The target is a DUF6957 domain-containing protein from Pseudomonas, possibly a single domain of it. Its site spans helices, strands and loops, and mixes aromatic, aliphatic and charged side chains.

Target sequence: MLDDTGVPLNGSSEDVEVLKNHLLEKYPRKPFCLVEEWTIFRADVSHTDLEKIEKAGHEPLFVFAHKVVHDSRSRFQPGDWVRSSMAISFDGVMFETKNTVYALMGGGQERLANLKTIFSFF

The binder is an antibody Fv, numbered sequentially along each chain.

Starting sequences: VH: DVKLVESGGGLVKLGGSLKLSCAASGFPFDEDQLSWVRQTPEKRLELVAVILLGDLVKYYPDTVKGRFTISRDNAQNTLYLQMSSLKSEDTALYYCARDDDASPRLKMYWGQGTTLTVSS VL: DVVMTQTPLSLPVSLGDQASISCRSSQSLLTPIGLNNLHWYLQKPGQSPKLLIYKASNRQSGVPDRFSGSGSGTDFTLKISRVEAEDLGVYFCSQHKGFVFTFGGGTKLEIK

Here is the predicted structure of the unmutated complex.
Amino acid sequence: MLDDTGVPLNGSSEDVEVLKNHLLEKYPRKPFCLVEEWTIFRADVSHTDLEKIEKAGHEPLFVFAHKVVHDSRSRFQPGDWVRSSMAISFDGVMFETKNTVYALMGGGQERLANLKTIFSFF
Amino acid sequence: DVKLVESGGGLVKLGGSLKLSCAASGFPFDEDQLSWVRQTPEKRLELVAVILLGDLVKYYPDTVKGRFTISRDNAQNTLYLQMSSLKSEDTALYYCARDDDASPRLKMYWGQGTTLTVSS
Amino acid sequence: DVVMTQTPLSLPVSLGDQASISCRSSQSLLTPIGLNNLHWYLQKPGQSPKLLIYKASNRQSGVPDRFSGSGSGTDFTLKISRVEAEDLGVYFCSQHKGFVFTFGGGTKLEIK
Repeated sequence: MLDDTGVPLNGSSEDVEVLKNHLLEKYPRKPFCLVEEWTIFRADVSHTDLEKIEKAGHEPLFVFAHKVVHDSRSRFQPGDWVRSSMAISFDGVMFETKNTVYALMGGGQERLANLKTIFSFF
Repeated sequence: DVKLVESGGGLVKLGGSLKLSCAASGFPFDEDQLSWVRQTPEKRLELVAVILLGDLVKYYPDTVKGRFTISRDNAQNTLYLQMSSLKSEDTALYYCARDDDASPRLKMYWGQGTTLTVSS
Repeated sequence: DVVMTQTPLSLPVSLGDQASISCRSSQSLLTPIGLNNLHWYLQKPGQSPKLLIYKASNRQSGVPDRFSGSGSGTDFTLKISRVEAEDLGVYFCSQHKGFVFTFGGGTKLEIK
């Protein structure tokens, strides 16, 4: 089952410094994390659970990245992997959670999975 | 600084009920994975309940399923464990624990624990 | 459920000795990203457990380099190269598969 690579997606192709400046302008007080080699997990949940998620102001999405490029608060080191909490919003490049904006660099993918699978991946 | 303070332990008769509380501070309470872990008199550590994604996901091992309920009050930053149909095997030191799931490094934080004694 | 089997249950040592503690899991703890979801805790008397080693071999900040973890899949080892008095207590291995975690039975490190 994990042999399937999911649906290919593209993130930002901008230089790290350009992307950092954009993040500081748009999110001046919020921590951010630039990442590569990422996967968007869309949680396969019931209609009832989806309604609860959306009413709470979230989308049923998580991002996992194999490679941190830069973390604005040094919570992660370059080369670390990371998994996000549940998304508040995602525009194709900026994956925003309550406490962090993940800027998705280069290519990645999207996969559908249940919550148990998502939380067992790492 | 992450702080977890358990309370509500005490002496309870066999078959009785008790509600434990865990006051939390120093982290975004409503998104993190929170759990109750107990340490038996024989010093064994056992997970007894997990809550995550608000209250969307709750997990209980078979030893307590149907008898224990985990819940949270995000307005009060408090985690609860409601216990019923208590057995002598439930005698233990109960820890509140937090897992910081946004990090490659495991960051498990533990309180100091609150003791439950179940007597006949 | 993942069962964790820890040996020995008691490990008497002299100060300065090397100590070795074994942990086995009933299922592989190797995740899809190639890390092992096996962790080691030390519980000193009167304290809550403290993380010592995470992901099988990574020392938590502040942990002396005399502690090392090794192993992969189902077999793991914690070694202390030169035991000091502050190392005494009960050692636990644990696994954290998804949001469910289980613990080994503990190893009491004590001075003989």

All structures and outcomes here are computed, and none has been confirmed by experiment. Each step makes replacements in the template, the best design so far, and is compared with it.

## Step 1: CDR-H2

Q: What does heavy-chain L52→V do?

A: Computed binding is essentially unchanged. Valine rests on target F119 as leucine does, so the shorter side chain seems sufficient here. The starting design remains the template.

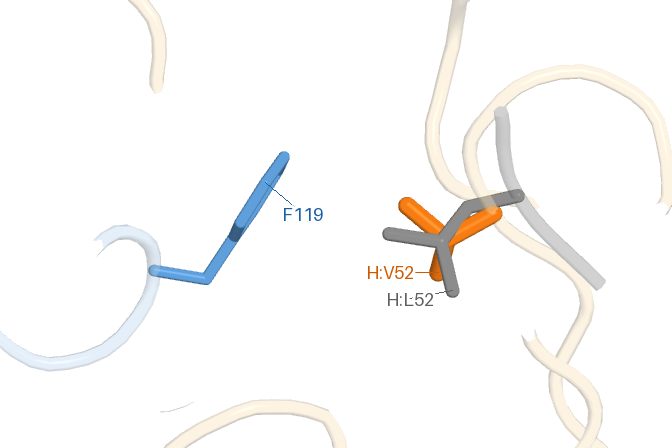
Heavy-chain L52→V beside target F119, with the old side chain gray, the new one orange and target residues blue. In every panel, a dashed line is a polar contact in that particular model; the text goes by what most predictions agree on, which may be fewer bonds.

## Step 2: CDR-H1 and CDR-L3

Q: How does heavy-chain P28→I / light-chain F99→W fare?

A: The pair is favored by the calculation and enters the template. Proline lies against target N99, whereas isoleucine only grazes target K98 and N99. Tryptophan keeps phenylalanine's contact with target F119 and also reaches L115 and K116. Its larger ring plausibly covers more nonpolar helix surface, although neither replacement is tested alone.

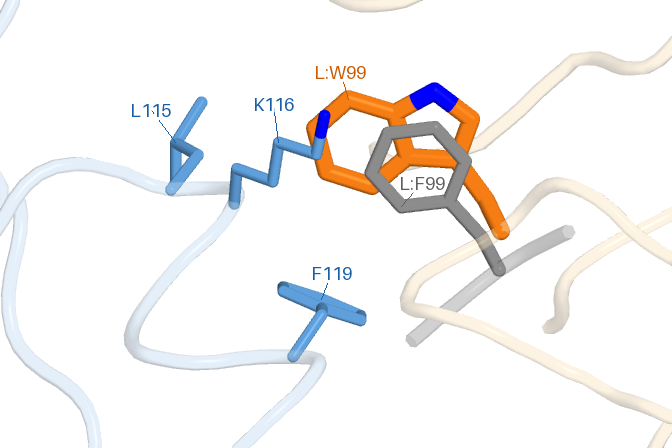
Light-chain F99→W with target L115, K116 and F119.

## Step 3: CDR-H2

Q: What follows from heavy-chain L52→I?

A: The design is predicted to bind more weakly and is set aside. Isoleucine still meets target F119, while heavy-chain E31 loses its packing against target K98. The local contacts do not explain the decline, and branching near the backbone cannot be the whole reason, since valine is tolerated.

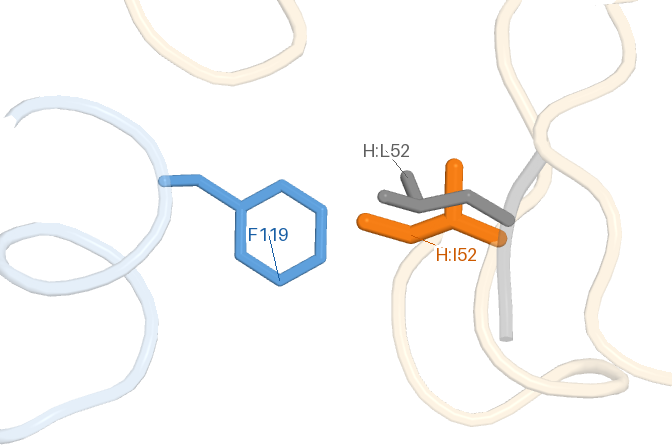
Heavy-chain L52→I beside target F119.

## Step 4: CDR-H2 and CDR-H3

Q: What is the effect of heavy-chain L56→R / P104→Y?

A: Computed binding goes down sharply, so the template stays. Arginine retains leucine's contact with target I53 but loses D49, forming no salt bridge despite its opposite charge. Tyrosine trades proline's packing on target D80 and W81 for V82, and heavy-chain S103 leaves target F76. Losing the compact, rigid proline may reshape the loop, though arginine could share the blame.

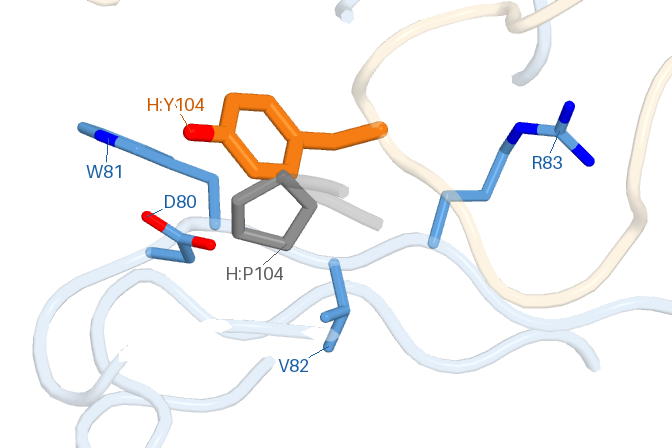
Heavy-chain P104→Y with target D80, W81, V82 and R83, the earlier binder overlaid on the new pose.

## Step 5: CDR-H1

Q: Does heavy-chain E31→D make a difference?

A: Yes, the design is predicted to bind more tightly and becomes the template. Glutamate lies against target K98, while aspartate packs on target M86 and hydrogen-bonds to its backbone. Heavy-chain I28 gains a backbone hydrogen bond to target K98, and heavy-chain D30 exchanges its salt bridge with that lysine for a hydrogen bond to target H58. The charge is the same, so the shorter reach probably lets the loop settle better.

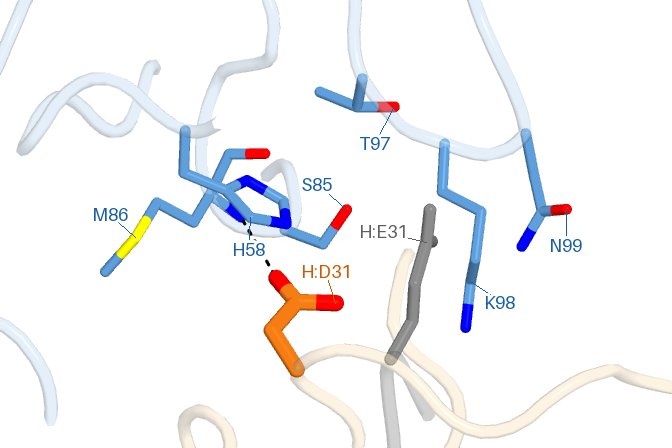
Heavy-chain E31→D among target H58, S85, M86 and K98.

## Step 6: CDR-L1

Q: What happens with light-chain T31→W / N37→W?

A: The pair is strongly disfavored by the calculation and is dropped. In the template, threonine packs on target F122 and asparagine hydrogen-bonds to its backbone. Both tryptophans lie against target H66 instead, and the binder adopts a different pose. The space around the target's last residue may be too tight for these rings together.

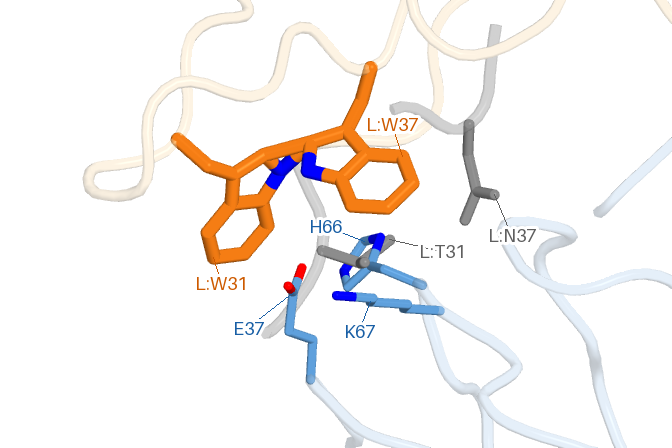
Light-chain T31→W / N37→W with target E37, H66 and K67, the earlier binder overlaid on the new pose.

## Step 7: CDR-L3

Q: How does light-chain G98→D compare?

A: Computed binding holds about level, and the template keeps glycine. Glycine only brushes target F119 and S120, while aspartate packs on K116 and F119 and forms a salt bridge with K116. The cost of stripping water from the charges may cancel what the new pairing offers.

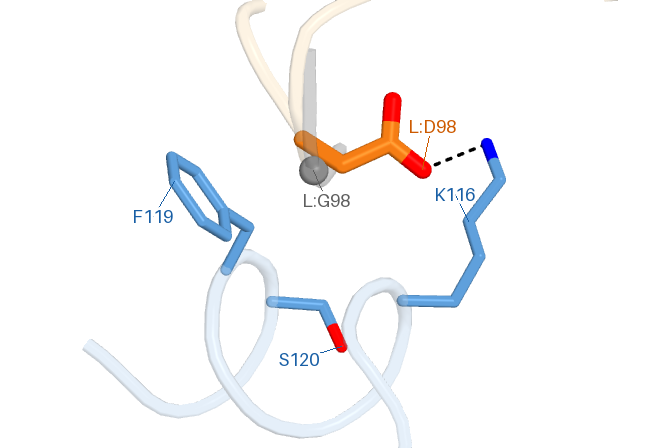
Light-chain G98→D near target K116, F119 and S120.

## Step 8: CDR-H1, CDR-H3 and CDR-L3

Q: What comes of heavy-chain D30→Y / heavy-chain A102→W / light-chain W99→D?

A: The design is predicted to bind much more weakly and is discarded. Tyrosine packs on target A56 and H58 but loses the hydrogen bond to H58. The new tryptophan meets target S84, where alanine skims V82 and R83. Light-chain D99 gives up the packing on target L115, K116 and F119. A small charged group is a poor substitute for a broad ring, but the three effects cannot be separated.

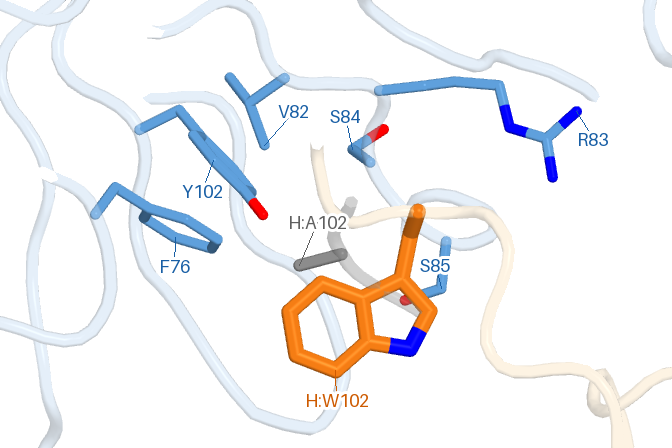
Heavy-chain A102→W near target F76, V82, R83 and S84.

## Step 9: CDR-H3 and CDR-L1

Q: Where does heavy-chain R98→P / light-chain P32→G lead?

A: Computed binding falls steeply, and the template is retained. Proline removes a positive charge near target K98, which might seem helpful, but it also constrains the base of CDR-H3. Glycine loses most of the light-chain proline's contact with target F121, and the CDR-H1 hydrogen bonds from I28 and D30 disappear. Either replacement could disturb a loop's shape.

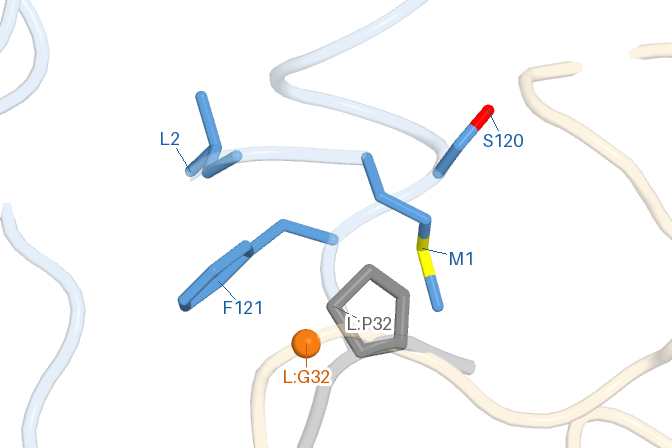
Light-chain P32→G near target S120 and F121.

## Step 10: CDR-H2, CDR-L1 and CDR-L2

Q: What does heavy-chain L56→I / light-chain N37→Q / light-chain K55→M do?

A: The calculation shows no clear preference, so the template stands. Isoleucine keeps target D49 and I53 but loses K52. Glutamine preserves the hydrogen bond to the backbone of target F122. Methionine loses lysine's bond to that backbone but still packs on target W81. Similar side chains appear to do much the same work.

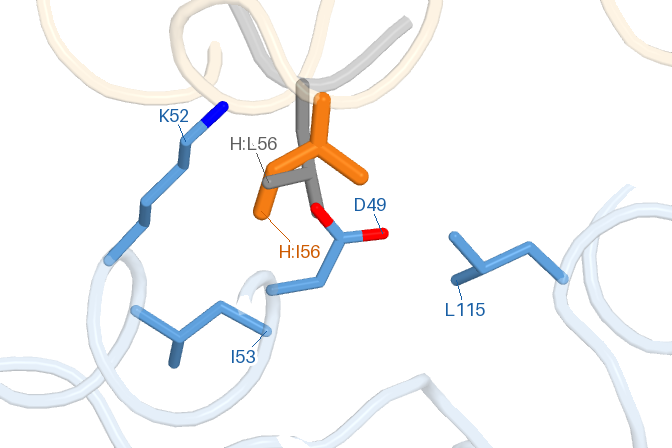
Heavy-chain L56→I with target D49, K52, I53 and L115.

## Step 11: CDR-H3 and CDR-L1

Q: How does heavy-chain P104→F / light-chain T31→K fare?

A: It is heavily disfavored by the calculation and is not kept. Phenylalanine holds target W81 and gains V82, but loses proline's contacts with F76 and D80. Lysine stays on target F122 and adds a hydrogen bond to the backbone of S120, while several CDR-H1 contacts vanish. Together with step 4, this suggests that aromatic rings fit the proline's position poorly, though neither is tested alone.

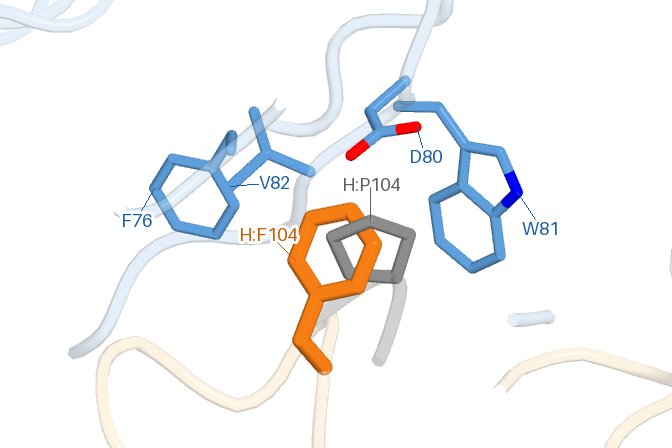
Heavy-chain P104→F with target F76, D80, W81 and V82.

## Step 12: CDR-H3, CDR-L1 and CDR-L3

Q: What results from heavy-chain D99→L / light-chain L35→N / light-chain G98→A?

A: Computed binding goes up, and all three replacements join the template. Leucine gives up aspartate's salt bridge with target R83, asparagine loosens the contact with target W81, and alanine's methyl group settles against target F119. Heavy-chain A102 gains a backbone-to-backbone hydrogen bond with target R83, and heavy-chain D101 packs on target F122. Heavy-chain D30 leaves target H58 and pairs with K98 again. The benefit may come from this wider adjustment, and no single replacement can be credited.

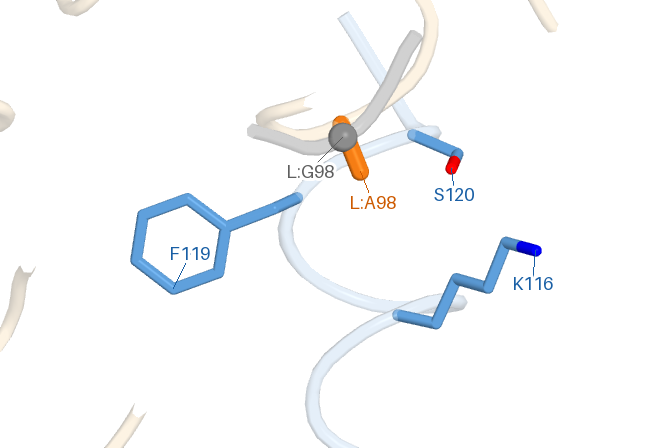
Light-chain G98→A near target K116, F119 and S120.

## Step 13: CDR-H2 and CDR-L3

Q: What is the effect of heavy-chain K58→T / light-chain W99→F?

A: The design is predicted to bind more weakly, leaving the template as it is. Neither lysine nor threonine makes lasting contact with the target. Phenylalanine keeps target F119 but no longer reaches L115 and K116. This mirrors step 2 and points to the larger ring, although an indirect effect of threonine remains possible.

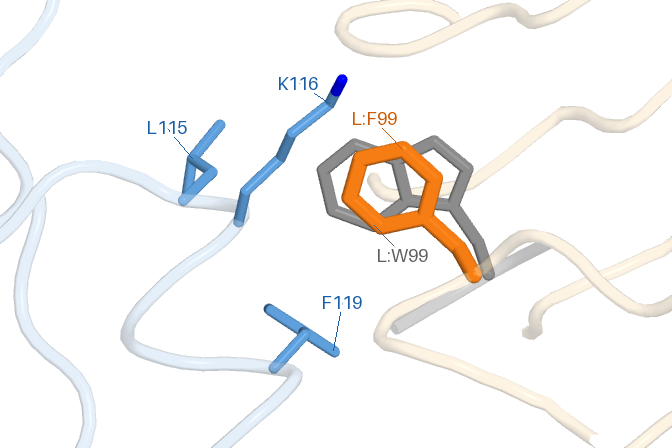
Light-chain W99→F with target L115, K116 and F119.

## Step 14: CDR-H2 and CDR-H3

Q: What happens with heavy-chain L56→I / D101→N / A102→V?

A: Computed binding hardly moves, and the replacements are not adopted. Isoleucine keeps target D49 and I53 and adds K52. Asparagine loses aspartate's salt bridge with target R83, while valine preserves the backbone hydrogen bond to that residue. The salt bridge seems dispensable here, unless gains elsewhere mask its loss.

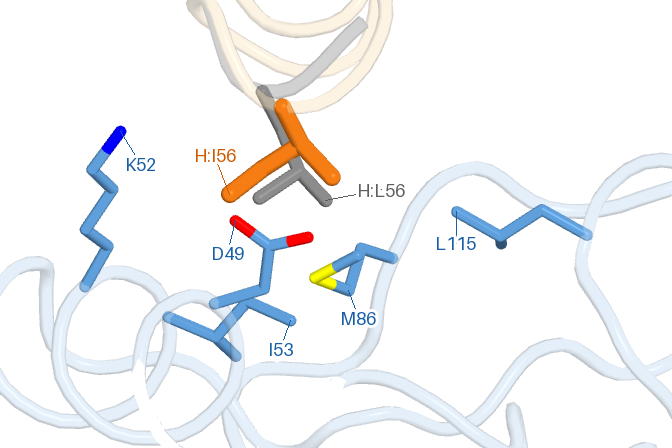
Heavy-chain L56→I with target D49, K52, I53 and M86.

## Step 15: CDR-H2

Q: How does heavy-chain L52→V / L53→K compare?

A: The pair is disfavored by the calculation and is left behind. Valine still meets target F119. Lysine abandons leucine's contacts with target F62, L115 and F119 and only grazes M86. Since valine alone is neutral in step 1, the likelier cause is putting a charge at this hydrophobic patch.

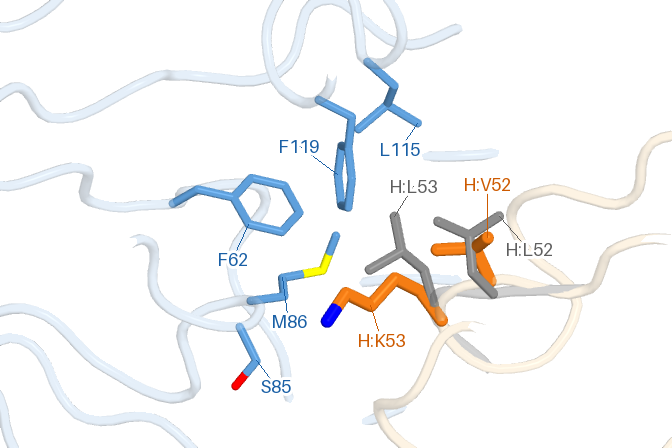
Heavy-chain L52→V / L53→K with target F62, M86, L115 and F119.

## Step 16: CDR-H2 and CDR-L1

Q: What follows from heavy-chain L52→V / light-chain T31→N / light-chain P32→A?

A: Computed binding goes down, so the template is unchanged. The three positions keep their contacts with target F119, F122 and F121, respectively, and asparagine adds a hydrogen bond to the backbone of F122. These contacts do not account for the result. Lost proline rigidity is one possibility, consistent with step 9.

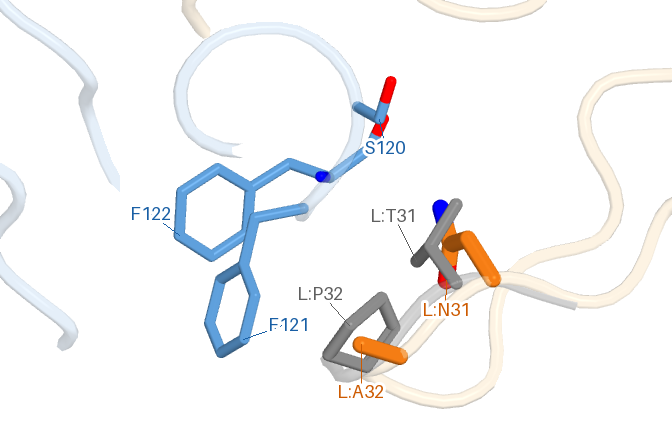
Light-chain T31→N / P32→A with target S120, F121 and F122.

## Step 17: CDR-H2, CDR-L1 and CDR-L3

Q: What comes of heavy-chain L53→W / light-chain T31→Y / light-chain A98→P?

A: The design is predicted to bind far more weakly and is not kept. Tryptophan adds target M86 to leucine's contacts with F62, L115 and F119. Tyrosine and proline keep target F122 and F119, respectively, and both reach S120. Heavy-chain D30 loses its salt bridge with target K98. The added contacts leave so large a drop unexplained, though crowding or backbone strain is possible.

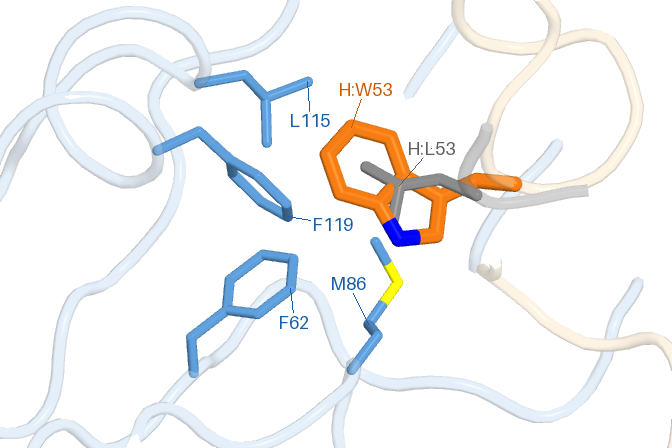
Heavy-chain L53→W with target F62, M86, L115 and F119.

## The resulting design

The best design is the template from step 12, carrying heavy-chain P28→I / E31→D / D99→L and light-chain L35→N / G98→A / F99→W. It is predicted to bind far more tightly than the start, and its interface is modelled with confidence.

Final sequences: VH: DVKLVESGGGLVKLGGSLKLSCAASGFIFDDDQLSWVRQTPEKRLELVAVILLGDLVKYYPDTVKGRFTISRDNAQNTLYLQMSSLKSEDTALYYCARLDDASPRLKMYWGQGTTLTVSS VL: DVVMTQTPLSLPVSLGDQASISCRSSQSLLTPIGNNNLHWYLQKPGQSPKLLIYKASNRQSGVPDRFSGSGSGTDFTLKISRVEAEDLGVYFCSQHKAWVFTFGGGTKLEIK

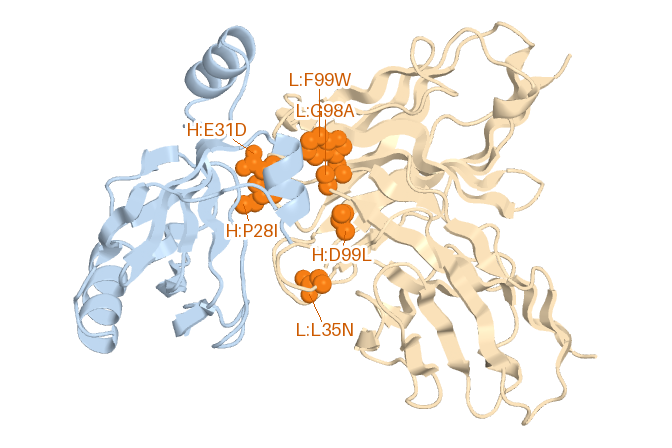
The final complex, with the target pale blue, the binder pale orange and side chains that differ from the start as orange spheres.

## What the target wants

The predictions favor nonpolar coverage around target F119. Heavy-chain L53 spans target F62, L115 and F119, with leucine or valine beside it at position 52. Light-chain W99 covers target L115, K116 and F119, next to the small A98. Heavy-chain position 56 accepts leucine or isoleucine against target I53.

At the aromatic surface formed by target F64, W81, F121 and F122, the favored designs keep compact side chains: light-chain T31, P32 and I33, and heavy-chain P104. Light-chain I33 is never varied, so its role is inferred from contacts alone. An amide at light-chain position 37 hydrogen-bonds to the backbone of target F122.

Among polar positions, the clearest preference is aspartate over glutamate at heavy-chain 31. Heavy-chain D30, D55 and D101 pair with target K98, K52 and R83, respectively, but an extra salt bridge need not raise computed binding.

The predictions argue against isoleucine at heavy-chain 52. With less certainty, because the replacements come in groups, they also disfavor lysine or tryptophan at heavy-chain 53, shrinking light-chain W99, enlarging light-chain T31, and replacing the prolines at heavy-chain 104 and light-chain 32.